The target is translation initiation factor IF-1 from Phytoplasma.

Target sequence: MEKISIDASVVGTLPGAKFKLELPNKKNIIACISGKIRKNNIHISLGDKVKVEFSSDSKDIGRIVYRYKL

Starting binder sequence: GEEEEEEEEEEEEERRKVIKLLRMLLNILENDPENSESAMNIMYVILAYRDSRRLRRVERALESRDYERAKRLAREIIRELQ

Backbone model:
Amino acid sequence: MEKISIDASVVGTLPGAKFKLELPNKKNIIACISGKIRKNNIHISLGDKVKVEFSSDSKDIGRIVYRYKL
Amino acid sequence: GEEEEEEEEEEEEERRKVIKLLRMLLNILENDPENSESAMNIMYVILAYRDSRRLRRVERALESRDYERAKRLAREIIRELQ
Repeated sequence: MEKISIDASVVGTLPGAKFKLELPNKKNIIACISGKIRKNNIHISLGDKVKVEFSSDSKDIGRIVYRYKL
Repeated sequence: GEEEEEEEEEEEEERRKVIKLLRMLLNILENDPENSESAMNIMYVILAYRDSRRLRRVERALESRDYERAKRLAREIIRELQ
């Protein structure tokens, strides 16, 4: 399974359950939430730290798969 | 020693991740070039793992929408990293 993940911070919210995220190098990306986040009713808010996943089989812009506590 | 082994493992993992991300970038450019958001996302993630002059040339090609140049440069970098 060829999946790459990186941690990021939520710096903006966008329509359609998309989010603007800041990477460790201060670059911004746009990601959507994963089905698991949606199904478990996990709320993503400004300032949250999240894990973003990129898959070779996906044409998605990146998916938030985990919300870190604290 | 143990510290050198950890550094070598981290550099090897970084190289492997950069190669995988470059292949993901190529897949987007070859099959869905209109998906510029995903291409730029991937490019910014690559630069988070490794920030080099050669990789920034790929970034500039993407920003200029010169996808053939971006693909050529990405393929060259993959070949050299393998």

All structures and outcomes here are computed predictions, and none has been confirmed by experiment.

The first variant carries p.Asp32Ala, in a binder loop where the aspartate only grazes target Lys59. Predicted affinity is essentially unchanged, and the starting design remains the incumbent. Ala32 makes a similarly faint contact with target Ser58, which suggests that the carboxylate contributes little in this design.

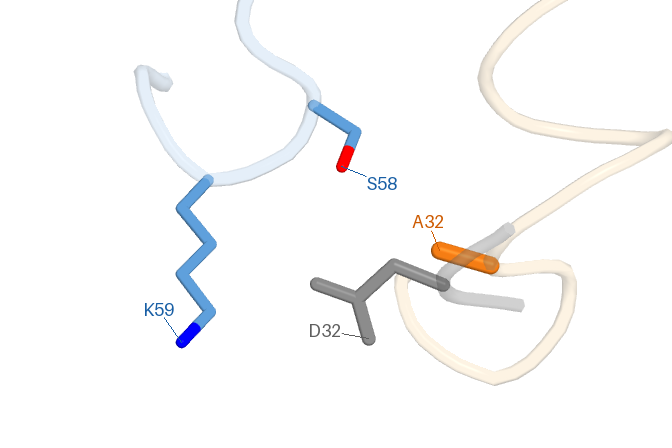
The p.Asp32Ala edit, with the old side chain in gray, the new one in orange, and target Ser58 and Lys59 in blue. Only one of the repeated predictions is pictured each time, with dashes for its possible hydrogen bonds; the text counts only contacts that most of the models share.

In binder helix 2, p.Glu37Gln neutralizes a glutamate that rests against target Ile30. The variant is a better predicted binder and becomes the incumbent. Gln37 keeps the Ile30 contact, while binder Ile28 and Ile42 gain contacts with target Ile61 and binder Lys17 loses target Ile4. A neutral amide is probably easier than a charged carboxylate to shield from water beside a hydrophobic side chain.

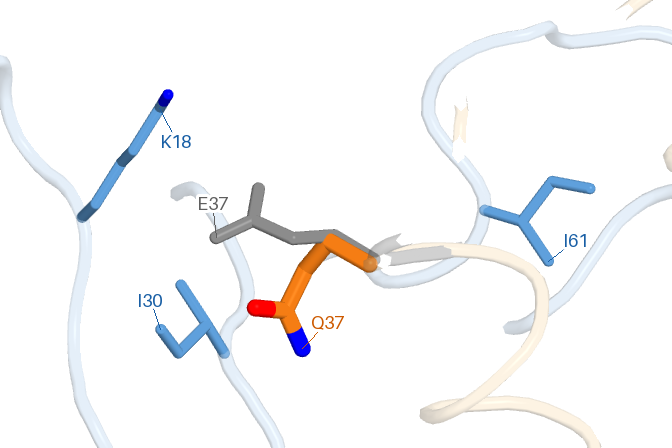
The p.Glu37Gln edit with target Lys18, Ile30 and Ile61.

One turn along the helix, p.Asn41Ala removes an amide that lies against target Ile29 and hydrogen-bonds to the backbone of target Ile30. Predicted affinity decreases, and the edit is dropped. Ala41 still touches Ile29, but the hydrogen bond is gone, and binder Ile28, Gln37 and Ala48 lose target Ile61, Ile30 and Asn25, respectively. The asparagine appears to hold the helix in register against the target strand.

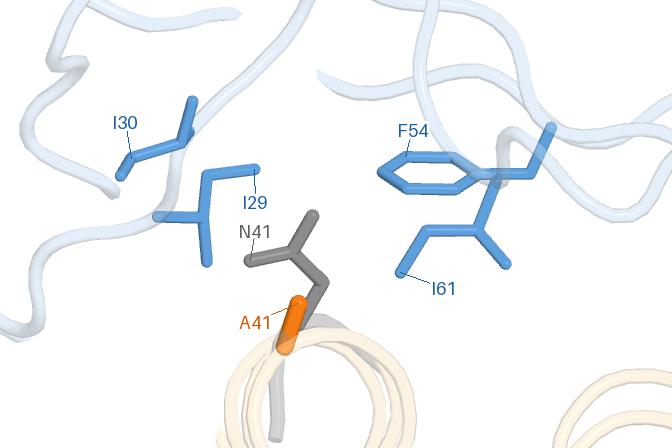
The p.Asn41Ala edit with target Ile29, Ile30, Phe54 and Ile61.

The edit p.Lys20Gln replaces a lysine in binder helix 1 that contacts target Ile4. By the score, the variant is level with the incumbent, which stays. Gln20 touches target Met1 and Ile4 and hydrogen-bonds to the backbone of target Glu2. These gains may be offset elsewhere, since binder Ile42 loses target Phe54 and binder Ala48 loses target Asn25.

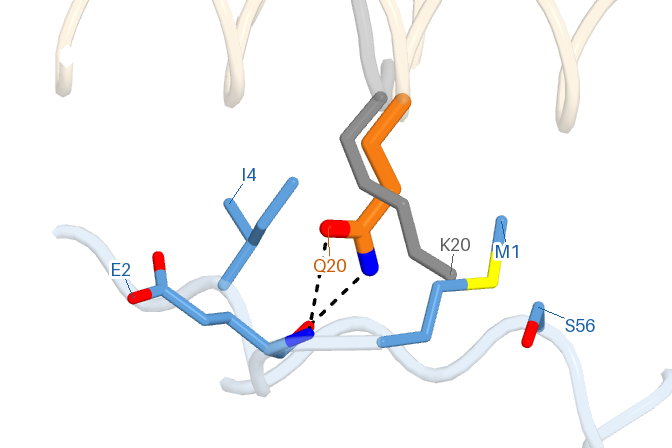
The p.Lys20Gln edit with target Met1, Glu2, Ile4 and Ser56.

At the binder's N-terminus, p.Gly1Asn alters a residue with no consistent target contact. The variant is about as likely to bind, by the model, and is not adopted. Asn1 also fails to engage the target, which probably explains the neutral result. Elsewhere, binder Lys20 gains a salt bridge to target Glu2, and binder Ala48 loses target Asn25.

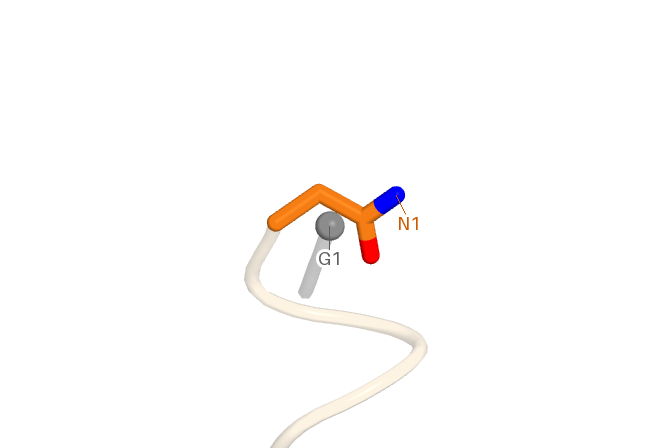
The p.Gly1Asn edit, with no target residue near enough to draw.

In binder helix 2, p.Leu47Asn puts a polar amide in place of a leucine that just brushes target Asn25. The edit is predicted to be severely damaging and is discarded. Asn47 brushes the same residue, but binder Ile28 and Ile42 lose target Ile61, binder Tyr49 loses target Ile4, and helix 1 gains contacts with target Glu2, Lys3 and Ile4. The local contact does not explain the result. Leucine may instead support the binder's fold, a role that suits asparagine, a poor helix former, less well.

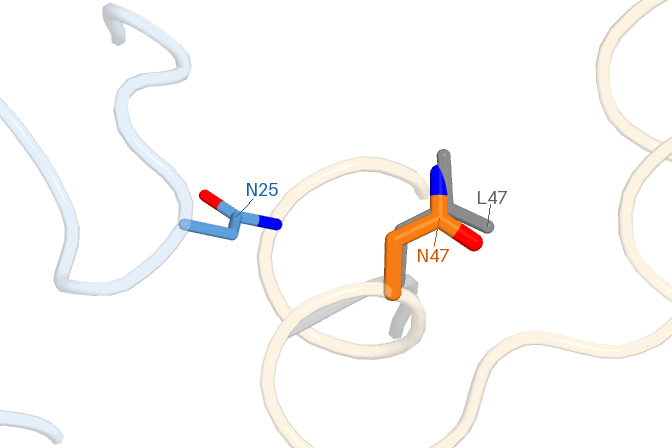
The p.Leu47Asn edit beside target Asn25.

With p.Ser38Gly, binder helix 2 loses a serine that contacts target Ile61 and hydrogen-bonds to the backbone of target Lys59. Predicted affinity increases, and this variant, which also carries Gln37, becomes the incumbent. Gly38 only skims target Asp60 and Ile61, and binder Tyr49 loses target Ile4. Lost contacts do not account for a gain, but removing the side chain may let the target loop settle more comfortably against the helix.

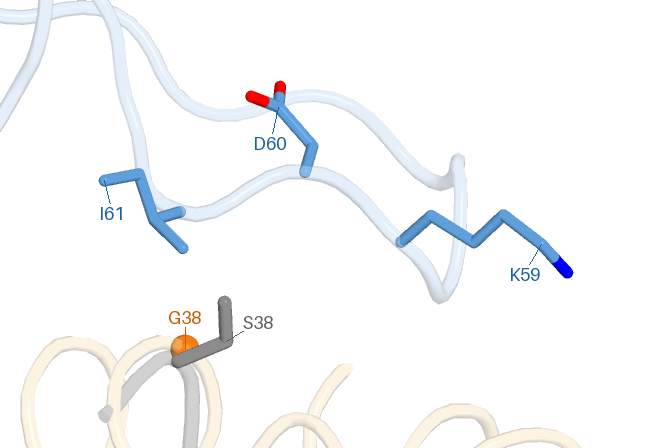
The p.Ser38Gly edit with target Lys59, Asp60 and Ile61.

The edit p.Asn35Thr changes a binder loop residue that leans on target Lys59 and hydrogen-bonds to the backbone of target Ser58, Lys59 and Asp60. The variant is a far poorer predicted binder, so Asn35 stays. Thr35 holds no stable contact with the target. Its short, branched side chain probably cannot reproduce the reach of an amide that both donates and accepts hydrogen bonds.

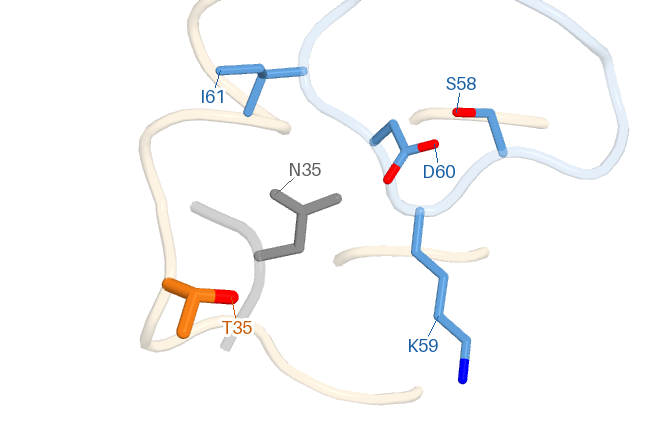
The p.Asn35Thr edit with target Ser58, Lys59, Asp60 and Ile61.

At the end of binder helix 1, p.Asn31Arg replaces an asparagine in marginal contact with target Ser58. The variant is inferior by the score and is set aside. Arg31 finds no lasting partner on the target. So small a change in contacts explains little, although added bulk and positive charge may be unfavorable near the loop bearing target Lys59.

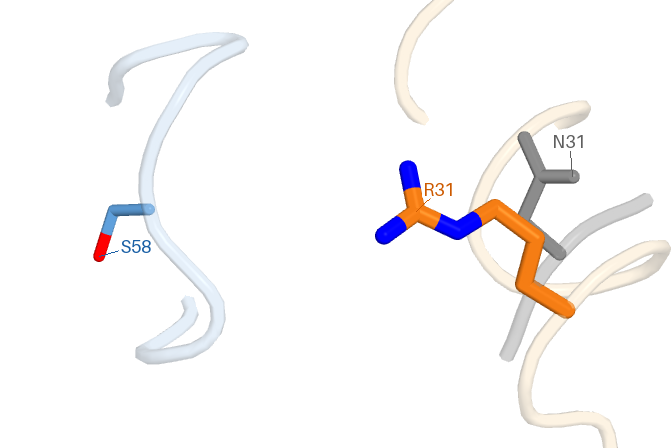
The p.Asn31Arg edit beside target Ser58.

In binder helix 2, p.Ala48Leu enlarges a side chain that sits against target Asn25. The edit is predicted to be tolerated but brings no clear gain, and the incumbent stands. Leu48 reaches target Ile6 and Pro24 as well as Asn25, while binder Tyr49 loses its hydrogen bond to the backbone of target Ser5. The added packing and the lost bond may roughly cancel.

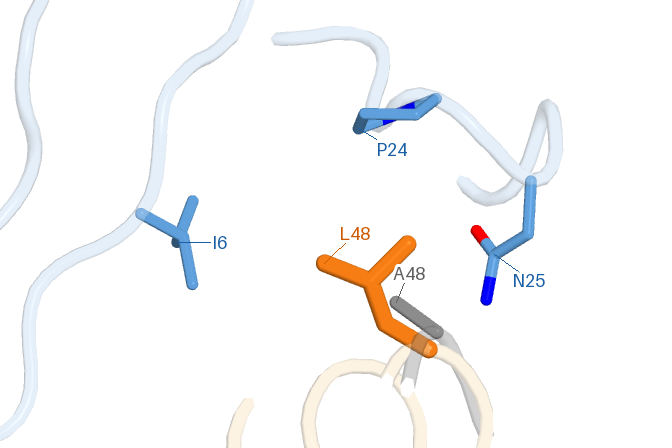
The p.Ala48Leu edit with target Ile6, Pro24 and Asn25.

The edit p.Tyr44Ile removes an aromatic ring from binder helix 2, where the tyrosine lies across target Lys27 and Ile29 and its backbone hydrogen-bonds to target Asn25. Predicted affinity decreases sharply, and Tyr44 is retained. Ile44 keeps the same partners, while binder Met24 gains target Lys3 and Ile4 and binder Tyr49 gains target Ile6. These contacts do not explain the loss, but a branched aliphatic side chain plausibly covers this surface less well than a long, flat phenol.

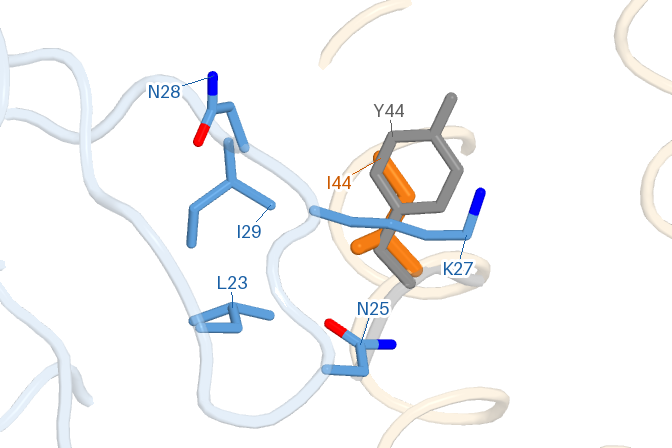
The p.Tyr44Ile edit with target Leu23, Asn25, Lys27, Asn28 and Ile29.

At the adjacent binder position, p.Val45Ala trims a valine that meets target Ile6 and Phe54. By the model, the variant is less likely to bind, and it is not kept. Ala45 touches Phe54 but no longer reaches Ile6, which binder Tyr49 now contacts. The smaller side chain probably leaves this hydrophobic patch underfilled.

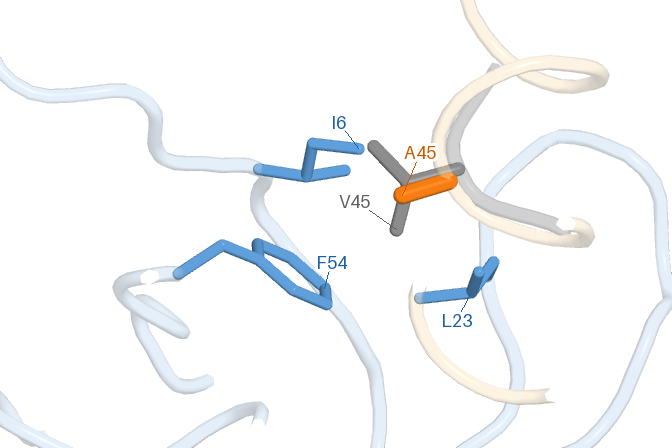
The p.Val45Ala edit with target Ile6, Leu23 and Phe54.

The edit p.Gln37Tyr introduces a ring where the incumbent's glutamine contacts target Ile30 and Ile61. The variant is markedly inferior by the score, so Gln37 remains. Tyr37 retains only Ile30, and binder Asn41 loses the hydrogen bond that it makes to the backbone of target Ile61 in the incumbent. The ring may be too bulky to let this part of the helix seat closely.

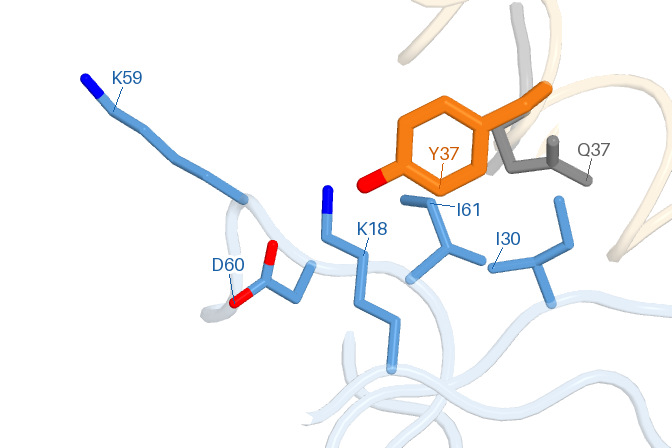
The p.Gln37Tyr edit with target Lys18, Ile30, Lys59, Asp60 and Ile61.

With p.Tyr44Phe, the binder loses just the hydroxyl of the tyrosine covering target Lys27 and Ile29. The result is a poorer predicted binder, and the incumbent is unchanged. Phe44 preserves both contacts and the backbone hydrogen bond to target Asn25, so the role of the hydroxyl is unresolved. The penalty is smaller than with isoleucine, suggesting that ring and hydroxyl each contribute.

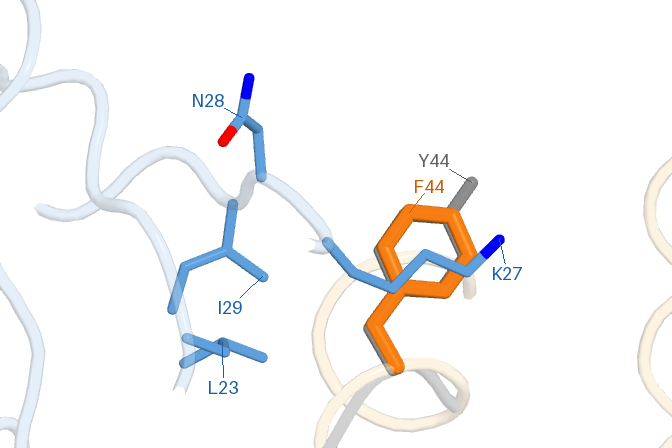
The p.Tyr44Phe edit with target Leu23, Lys27, Asn28 and Ile29.

The edit p.Asn41Lys replaces the binder asparagine that touches target Ile29 and hydrogen-bonds to the backbone of target Ile30 and Ile61. The variant is far less likely to bind, by the model, and is rejected. Lys41 keeps these interactions, but binder Asn35 loses its bond to the backbone of target Lys59, and binder Gln37 loses target Ile30. A long, charged side chain probably crowds its neighbors and is costly to bury among isoleucines.

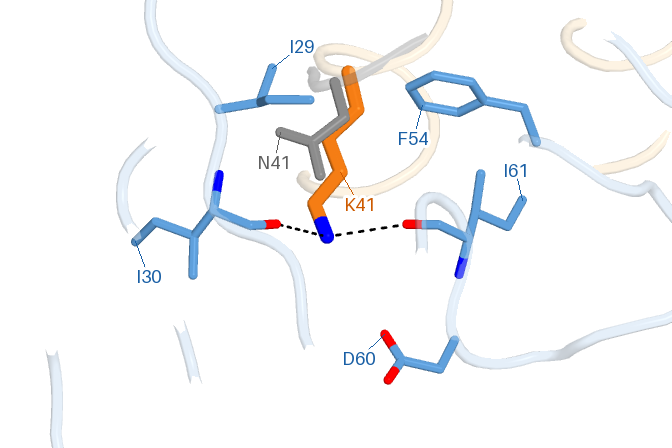
The p.Asn41Lys edit with target Ile29, Ile30, Phe54, Asp60 and Ile61.

In binder helix 1, p.Lys20Ala shortens the lysine resting on target Ile4. Predicted affinity holds about steady, and the edit is not carried forward. Ala20 still contacts Ile4, and binder Tyr49 gains target Ile4 and Ile6. Together with the glutamine variant, this suggests that neither charge nor length matters much here.

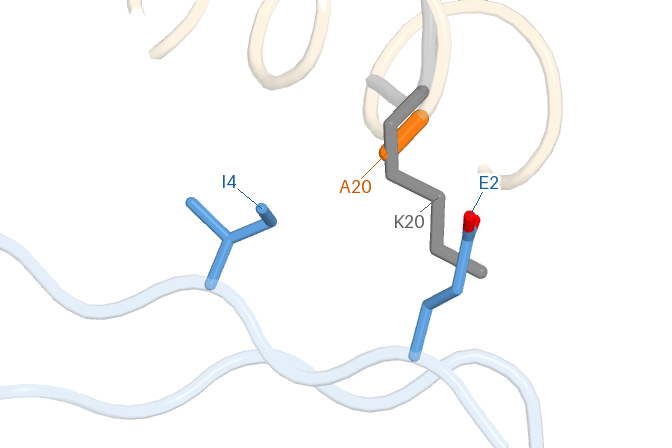
The p.Lys20Ala edit with target Glu2 and Ile4.

The best design overall combines p.Glu37Gln and p.Ser38Gly. It is a far better predicted binder than the starting design, and its interface is modelled with confidence.

Final binder sequence: GEEEEEEEEEEEEERRKVIKLLRMLLNILENDPENSQGAMNIMYVILAYRDSRRLRRVERALESRDYERAKRLAREIIRELQ

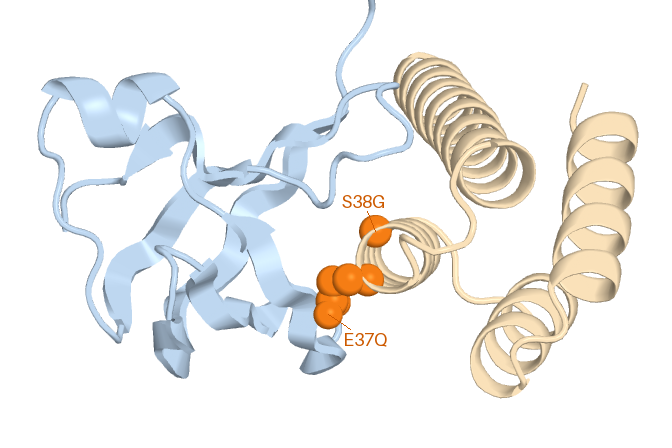
The final complex, with the target in pale blue, the binder in pale orange, and side chains that differ from the start as orange spheres.

The predictions favor a binder that offers compact amides to the target's exposed backbone and covers the hydrophobic strand residues beside it. Binder Asn35 bonds to the target loop from Ser58 to Asp60, and binder Asn41 to the backbone of target Ile30 and Ile61. Between them, binder position 37 does best with neutral glutamine, and position 38 prefers glycine to serine. Further along the helix, binder Tyr44 supplies a phenol over target Lys27 and Ile29, and binder Val45 supplies hydrophobic bulk against target Ile6 and Phe54. Binder Leu47 is worth keeping despite its minimal target contact.

On the binder, the predictions disfavor threonine at 35, glutamate or a bulky ring at 37, truncation or a long cation at 41, loss of the ring or hydroxyl at 44, alanine at 45, asparagine at 47 and arginine at 31. Positions 1, 20, 32 and 48 tolerate the edits tried, and extra contacts at 20 and 48 bring no predicted benefit. A close fit along helix 2 and the loop before it appears to matter more than a wider interface.